Our target is an acyl carrier protein from Actinomycetes, a small protein of the kind that carries growing acyl chains between enzymes. The site is largely helical, with a hydrophobic patch bordered by polar residues and an acidic stretch.

The target sequence is: MSTDTIEAVRGVVAQHAALERDPATLAPDDDLFDAGMTSHRSVNLMMALEEELDVEFPDSALTRETFTSLRSIATAVDQVRG

We start from this antibody Fv: VH: EVQLVQSGAEVKKPGESLKISCKGSGYTFTDYFLSWVRQMPGKGLEWMGFIAPDDGDTNYAPSFQGQVTISADKSISTAYLQWSSLKASDTAMYYCARGQGEIILNRFDSWGQGTLVTVSS VL: DIQMTQSPSSLSASVGDRVTITCRASQSIRSRLAWYQQKPGKAPKLLIYAASSLQSGVPSRFSGSGSGTDFTLTISSLQPEDFATYYCQQDYSSQGTFGQGTKVEIK

Here is the predicted structure of the unmutated complex.
Amino acid sequence: MSTDTIEAVRGVVAQHAALERDPATLAPDDDLFDAGMTSHRSVNLMMALEEELDVEFPDSALTRETFTSLRSIATAVDQVRG
Amino acid sequence: EVQLVQSGAEVKKPGESLKISCKGSGYTFTDYFLSWVRQMPGKGLEWMGFIAPDDGDTNYAPSFQGQVTISADKSISTAYLQWSSLKASDTAMYYCARGQGEIILNRFDSWGQGTLVTVSS
Amino acid sequence: DIQMTQSPSSLSASVGDRVTITCRASQSIRSRLAWYQQKPGKAPKLLIYAASSLQSGVPSRFSGSGSGTDFTLTISSLQPEDFATYYCQQDYSSQGTFGQGTKVEIK
Repeated sequence: MSTDTIEAVRGVVAQHAALERDPATLAPDDDLFDAGMTSHRSVNLMMALEEELDVEFPDSALTRETFTSLRSIATAVDQVRG
Repeated sequence: EVQLVQSGAEVKKPGESLKISCKGSGYTFTDYFLSWVRQMPGKGLEWMGFIAPDDGDTNYAPSFQGQVTISADKSISTAYLQWSSLKASDTAMYYCARGQGEIILNRFDSWGQGTLVTVSS
Repeated sequence: DIQMTQSPSSLSASVGDRVTITCRASQSIRSRLAWYQQKPGKAPKLLIYAASSLQSGVPSRFSGSGSGTDFTLTISSLQPEDFATYYCQQDYSSQGTFGQGTKVEIK
């Protein structure tokens, strides 16, 4: 698990998730839905991640569990990249 | 079996309010986005908007923003499409449709049977 | 917003014909395209998702191809039950935009 990937995800979250909490303050395992993520915001984040990181998530990764934290998102990104 | 059962046909006059329903069964209602799709007589499909029933979050196509309200009552697995003041141009078939998966808005693998709304003087 | 343009708007064909319908997106949608079949008085039915994946229960004579902006639905040998209107839909954005439809009629 790359800390570079977690930080890339944090950057996309900062630009696109519109969370109430400053993303710089999020620990990798902090629950993003507790920080203001919504279902619609998570879809927007998914689309932004695909564009910014040039990945395409498989259907199996498109779950609420995947979008629960910076770490879970970064894990999914790393799995797509190989 | 996944089913979406819609309320029956409606005949209304311009200016009247209306709320139609879509009841989901055979799946966990709060795990999936639900969309409404309009089809005007003889015309194509138009996506109107969705609701995420777990938190009530909605999004609308620009042409429907402010024209309708999408809502849900997750305790009875039911979504709604509502007009405060109908116009003759609202005459159409209205479908509800379920997105595939928790983060998959579109790709409608299940559809309701449709609700015909007729608005005439 | 992403615009989806289908062609042709309608076509006439005979049983056994190979039928090709195209859909063009106004910007790249990668492979996030679905195809639906709708018969008169019925709700649409999902045929193809992710541009080329066949939905369960759909006959193998239906196939989809393309990526980026240009997509094709092909019916390899048209059957009587395939006379219907076909719609493409992008699922790349939060807006579920449909194409205007292609009506396939008996010649």

Numbering runs sequentially along each chain. All structures and binding effects here are computed, and would need experiments to confirm them.

Initially, heavy-chain CDR-H1 and CDR-H2 sit around the target's Ser39 and His40, CDR-H3 covers the patch around its Val43 and Leu62, and the light chain faces the acidic stretch. Each variant is made from, and compared with, the best design so far, which we call the reference.

We begin with heavy-chain Leu105Pro, and predicted binding is essentially unchanged. Proline rests against the target's Val43 as leucine did, though light-chain Tyr92 loses its hydrogen bond to target Glu51. Either nonpolar side chain seems adequate here, and we keep the starting design.

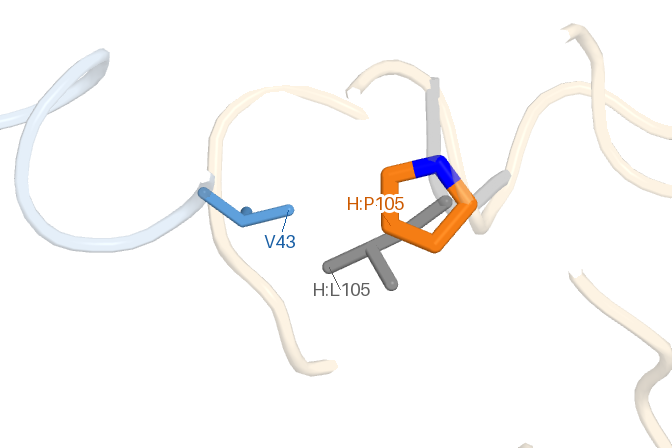
Heavy-chain Leu105Pro beside Val43, with the old side chain gray, the new one orange and the target blue. Only one of the repeated predictions is pictured each time, with dashes for its possible hydrogen bonds; a bond that most other predictions lack is treated as absent in the text.

Pairing heavy-chain Ala52Asn with light-chain Ser31Ile reduces predicted binding. Asparagine gains a hydrogen bond to target Ser39, and isoleucine lies against target Glu56. However, heavy-chain Asp54 and Glu102 lose hydrogen bonds, and heavy-chain Ile103 leaves target Val43. The new contacts may not repay those lost.

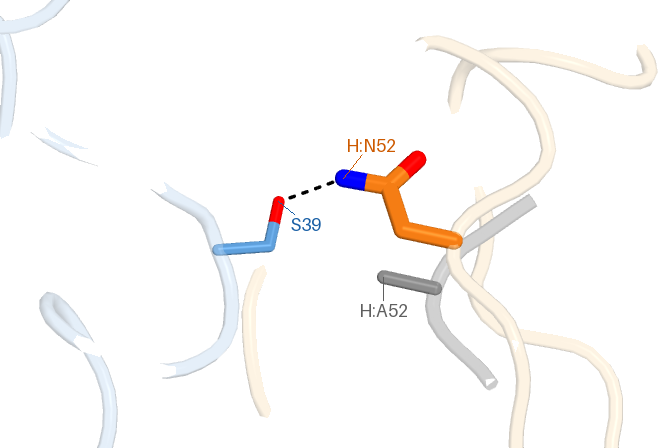
Heavy-chain Ala52Asn beside target Ser39.

With heavy-chain Ile104Leu and light-chain Tyr92Arg, predicted binding stays about the same. Leucine keeps contact with the target's Leu62 and trades its Asp59 for Val43. Arginine replaces a hydrogen bond with salt bridges to target Glu50 and Glu51. The charges are complementary, yet the pair brings no net gain and is set aside.

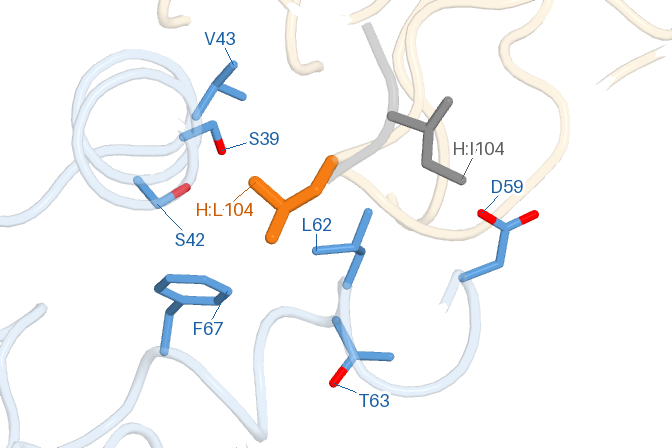
Heavy-chain Ile104Leu among target residues including Val43, Asp59 and Leu62.

Next come heavy-chain Asp55Glu and Asp57Glu, and predicted binding is improved. Each keeps its charge and grows by a methylene. Glu55 retains the hydrogen bond to the backbone of target Ser39, adds one to its side chain, and nestles against target Thr38 and Ser39. Glu57 bonds to the side chain of target His40, where aspartate used that residue's backbone and neighboring Thr38. Extra reach plausibly suits this polar edge, and both edits enter the reference.

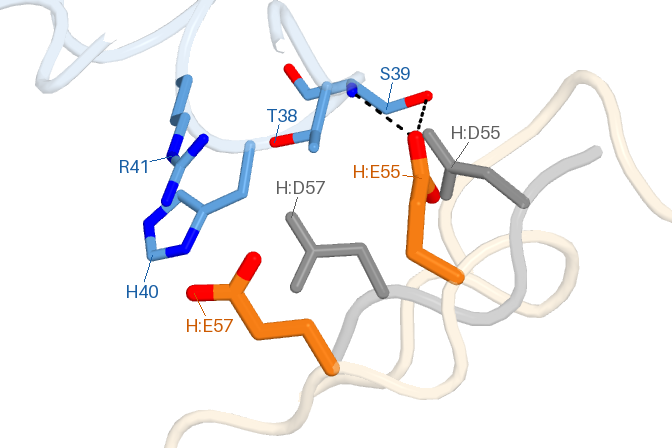
Heavy-chain Asp55Glu and Asp57Glu with target Thr38, Ser39 and His40.

Heavy-chain Phe50Leu reduces predicted binding. The phenyl ring lies against target His40, which leucine hardly reaches, and heavy-chain Glu57 loses its hydrogen bond to the same histidine. A broad aromatic face may help hold that ring in position.

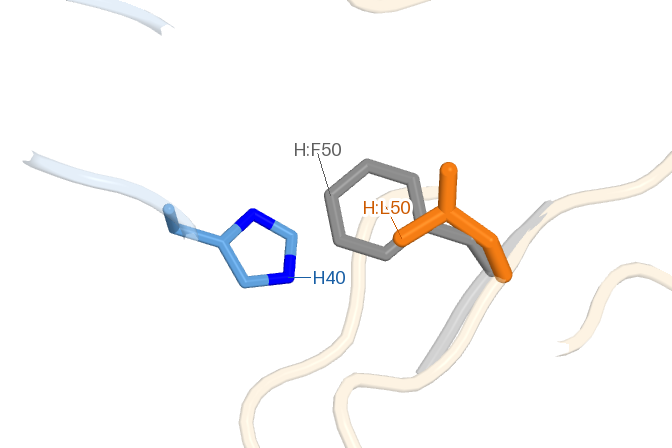
Heavy-chain Phe50Leu beside target His40.

Light-chain Arg32His improves predicted binding. In CDR-L1, a salt bridge to target Glu50 becomes a hydrogen bond. The compact ring may fit more comfortably than a long, flexible arginine, although the contacts alone do not explain the gain. His32 joins the reference.

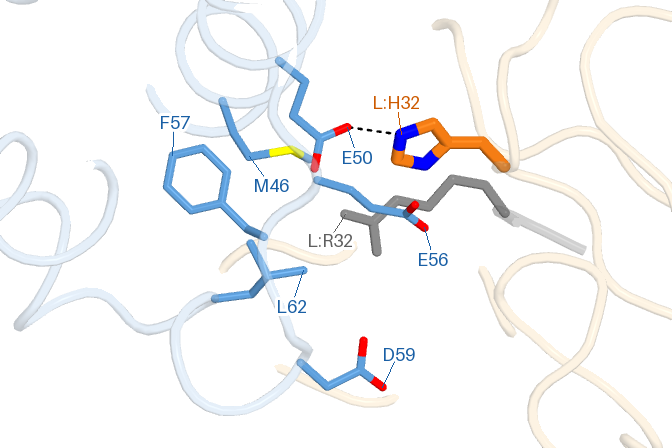
Light-chain Arg32His with target Glu50 and nearby residues.

For light-chain Tyr92Lys with Ser93Thr, predicted binding is reduced. Old and new residues alike only graze the target, around Met47 and Glu51, and lysine makes no salt bridge. Light-chain Arg30 loses a hydrogen bond to the backbone of target Val55 while heavy-chain Glu57 gains one to target Thr38, so the cause is unclear.

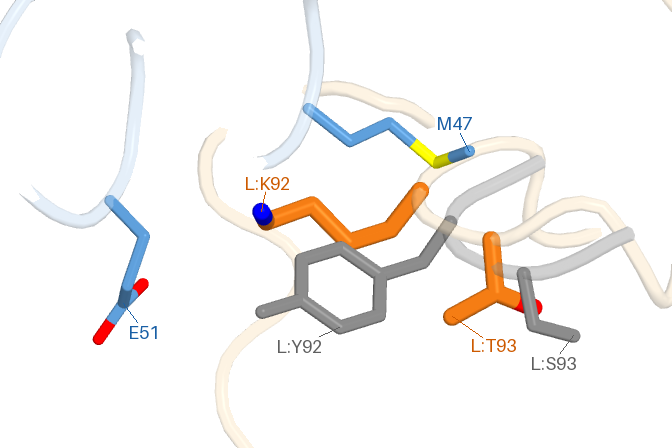
Light-chain Tyr92Lys and Ser93Thr near target Met47 and Glu51.

Combining heavy-chain Phe33Asn with light-chain Tyr92Val greatly reduces predicted binding. Phenylalanine spans the target's Ser39, His40 and Val43, whereas asparagine just brushes Ser39. Nearby, heavy-chain Phe50 leaves target His40. Valine does settle against target Met47, so the missing ring is the likelier cause, though it is not tested alone.

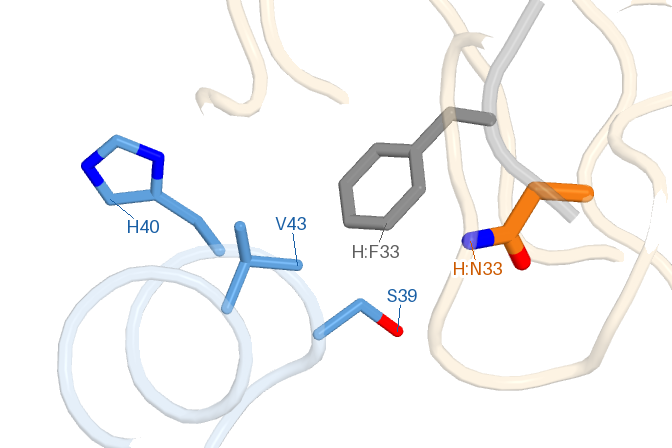
Heavy-chain Phe33Asn with target Ser39, His40 and Val43.

When we make heavy-chain Phe50Ile and Arg107Lys, predicted binding is sharply reduced. Lysine preserves the salt bridge to target Asp59. Isoleucine, like leucine earlier, falls short of target His40, which also loses its hydrogen bonds from heavy-chain Glu57 and light-chain Ser94. This again suggests a need for the ring, though lysine may share the cost.

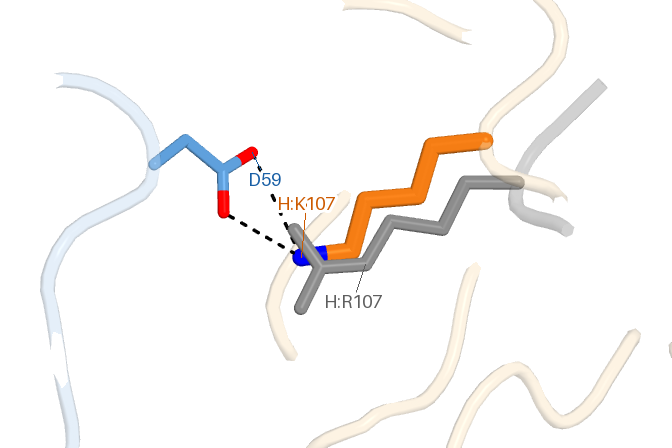
Heavy-chain Arg107Lys beside target Asp59.

Heavy-chain Ile103Leu leaves predicted binding about level. Leucine occupies the same pocket, formed by the target's Ser42, Val43, Leu62, Thr63, Arg64 and Phe67, and also reaches its Ser39. The pocket appears to accept either hydrophobic shape, and the reference keeps isoleucine.

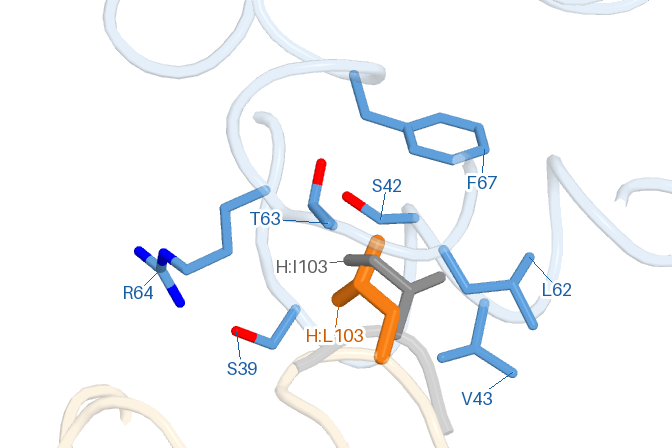
Heavy-chain Ile103Leu among target residues including Val43, Leu62 and Phe67.

With heavy-chain Ile104Leu and Arg107Tyr, predicted binding is greatly reduced. The old residues touch target Leu62 and pair with target Asp59, respectively, but this variant cannot be placed reliably on the target, so its contacts are unknown. Leu104 was tolerated in an earlier pair, which casts suspicion on the bulky, uncharged tyrosine.

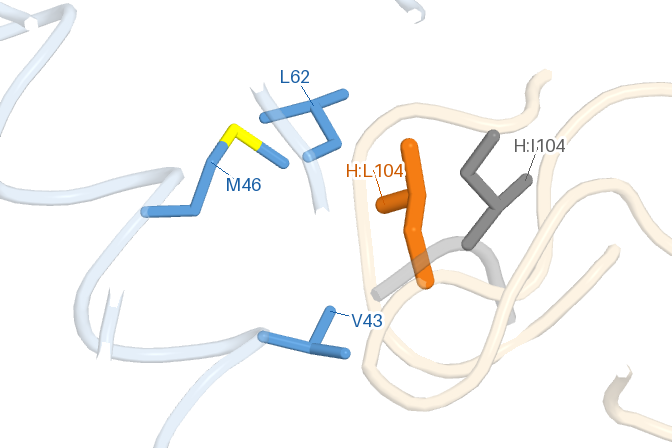
Heavy-chain Ile104Leu with target Val43, Met46 and Leu62.

Heavy-chain Phe33Asn returns alongside light-chain Ser93Thr, and predicted binding is strongly reduced. This time asparagine hydrogen-bonds to target Ser39, and threonine meets target Met47. But the ring's cover over target His40 and Val43 is gone, and heavy-chain Phe50 again loses His40. A small polar group seems a poor substitute for that packing.

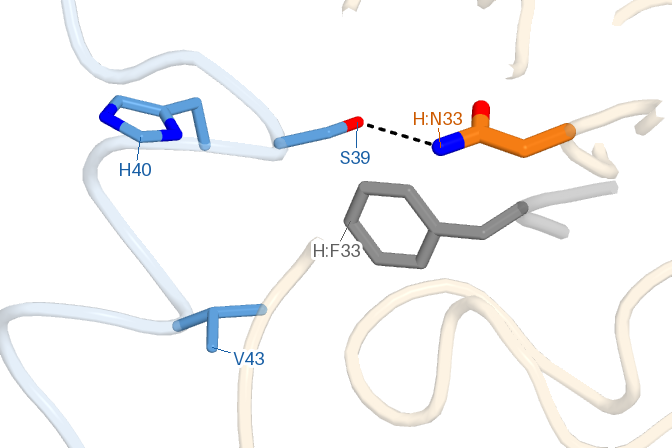
Heavy-chain Phe33Asn near target Ser39, His40 and Val43.

Heavy-chain Phe33Trp, on its own, reduces predicted binding by a wide margin. Tryptophan keeps contact with target Ser39 and Val43 and adds a hydrogen bond to the serine. Yet the antibody shifts, and neither heavy-chain Trp33 nor Phe50 lies against target His40. Ring size evidently matters, with the indole probably too large.

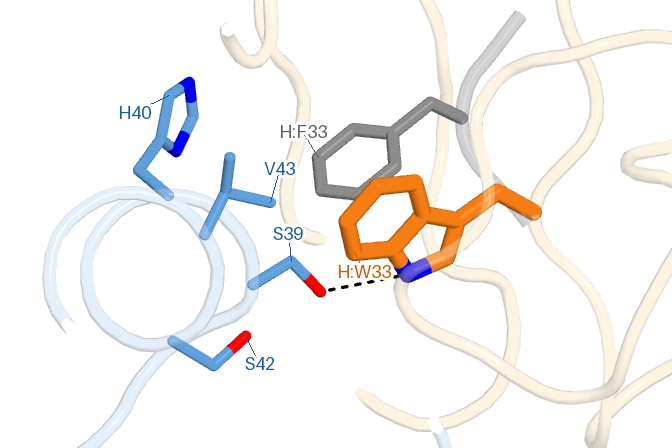
Heavy-chain Phe33Trp with target Ser39, His40, Ser42 and Val43.

After light-chain Ser31Asp and Asp91Thr, predicted binding is reduced. Position 91 only skims target Met47 either way. At position 31, a neutral serine gives way to a negative charge close to target Glu56, so repulsion is a reasonable explanation.

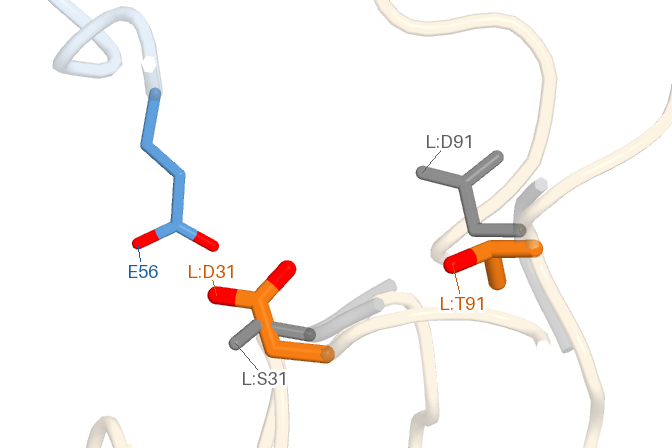
Light-chain Ser31Asp and Asp91Thr with target Glu56.

Heavy-chain Asp54Ile together with Ile104Thr improves predicted binding. Asp54 had no stable contact, and isoleucine only brushes target Ser39. Threonine loosens the contact with target Leu62, and heavy-chain Arg107 loses its salt bridge to target Asp59. The gains appear elsewhere: light-chain Ser31 hydrogen-bonds to target Glu56, and light-chain Tyr92 leans on target Met47. Perhaps the light chain seats better, but the local contacts offer little explanation. We carry both edits forward.

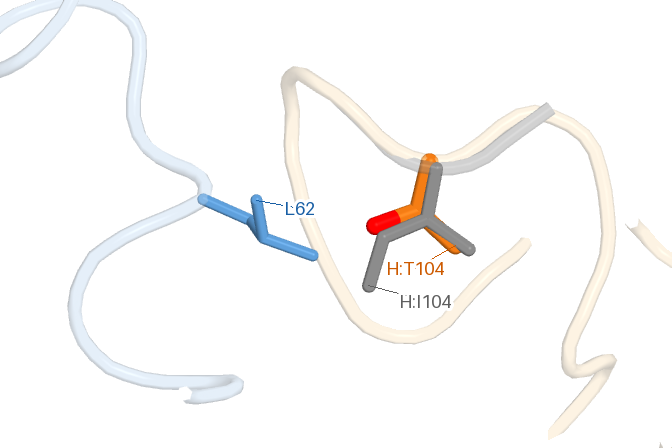
Heavy-chain Ile104Thr beside target Leu62.

With light-chain His32Lys and Tyr92Phe, predicted binding is roughly unchanged. Lysine forms a salt bridge to target Glu50 in place of histidine's hydrogen bond, but both positions give up close contact with target Met47, and light-chain Ser31 loses its bond to target Glu56. These effects may cancel, and the reference stands.

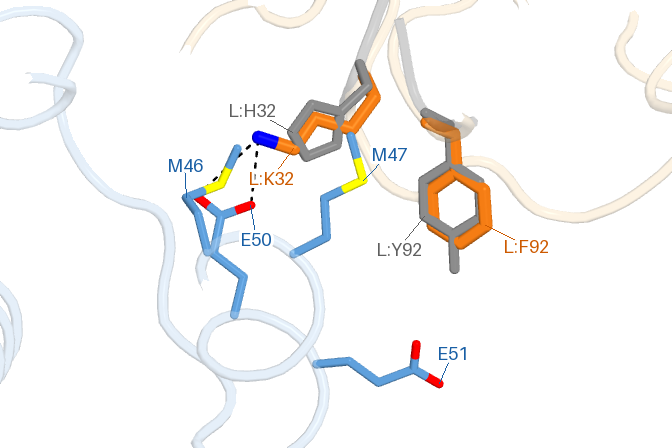
Light-chain His32Lys and Tyr92Phe with target Met46, Met47, Glu50 and Glu51.

The best design therefore carries heavy-chain Asp54Ile, Asp55Glu, Asp57Glu and Ile104Thr, plus light-chain Arg32His. Its predicted binding is greatly improved over the start, and its interface is modelled with confidence.

Its sequence is: VH: EVQLVQSGAEVKKPGESLKISCKGSGYTFTDYFLSWVRQMPGKGLEWMGFIAPIEGETNYAPSFQGQVTISADKSISTAYLQWSSLKASDTAMYYCARGQGEITLNRFDSWGQGTLVTVSS VL: DIQMTQSPSSLSASVGDRVTITCRASQSIRSHLAWYQQKPGKAPKLLIYAASSLQSGVPSRFSGSGSGTDFTLTISSLQPEDFATYYCQQDYSSQGTFGQGTKVEIK

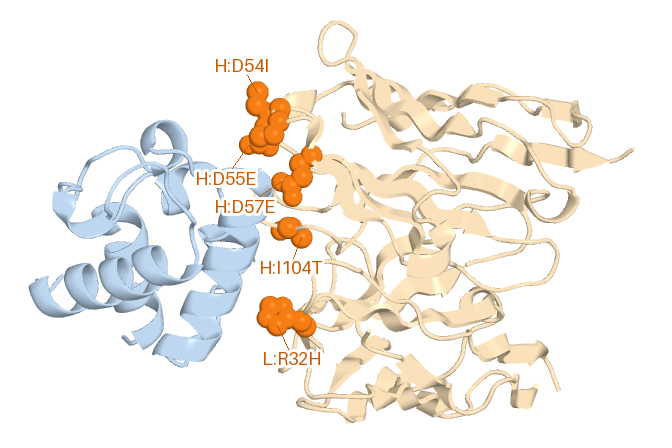
The final complex, with the target pale blue, the binder pale orange and side chains that differ from the start as orange spheres.

So what does this target want? Around its Ser39, His40 and Val43, the predictions favor phenylalanines at heavy-chain 33 and 50, supported by hydrogen-bonding glutamates at 55 and 57. They favor isoleucine or leucine at heavy-chain 103 to fill the hydrophobic pocket, and accept leucine or proline at 105. Heavy-chain Ile54 and Thr104 are favored as a pair, with their separate roles unknown.

Along the acidic stretch, the favored design uses light-chain Arg30 for salt bridges, Ser31 and His32 for hydrogen bonds, and His32 and Tyr92 to cover target Met47. Extra positive charge there brings no evident benefit. The predictions argue against a small polar or oversized residue at heavy-chain 33, an aliphatic one at 50 and, more tentatively, tyrosine at heavy-chain 107 or an acid at light-chain 31.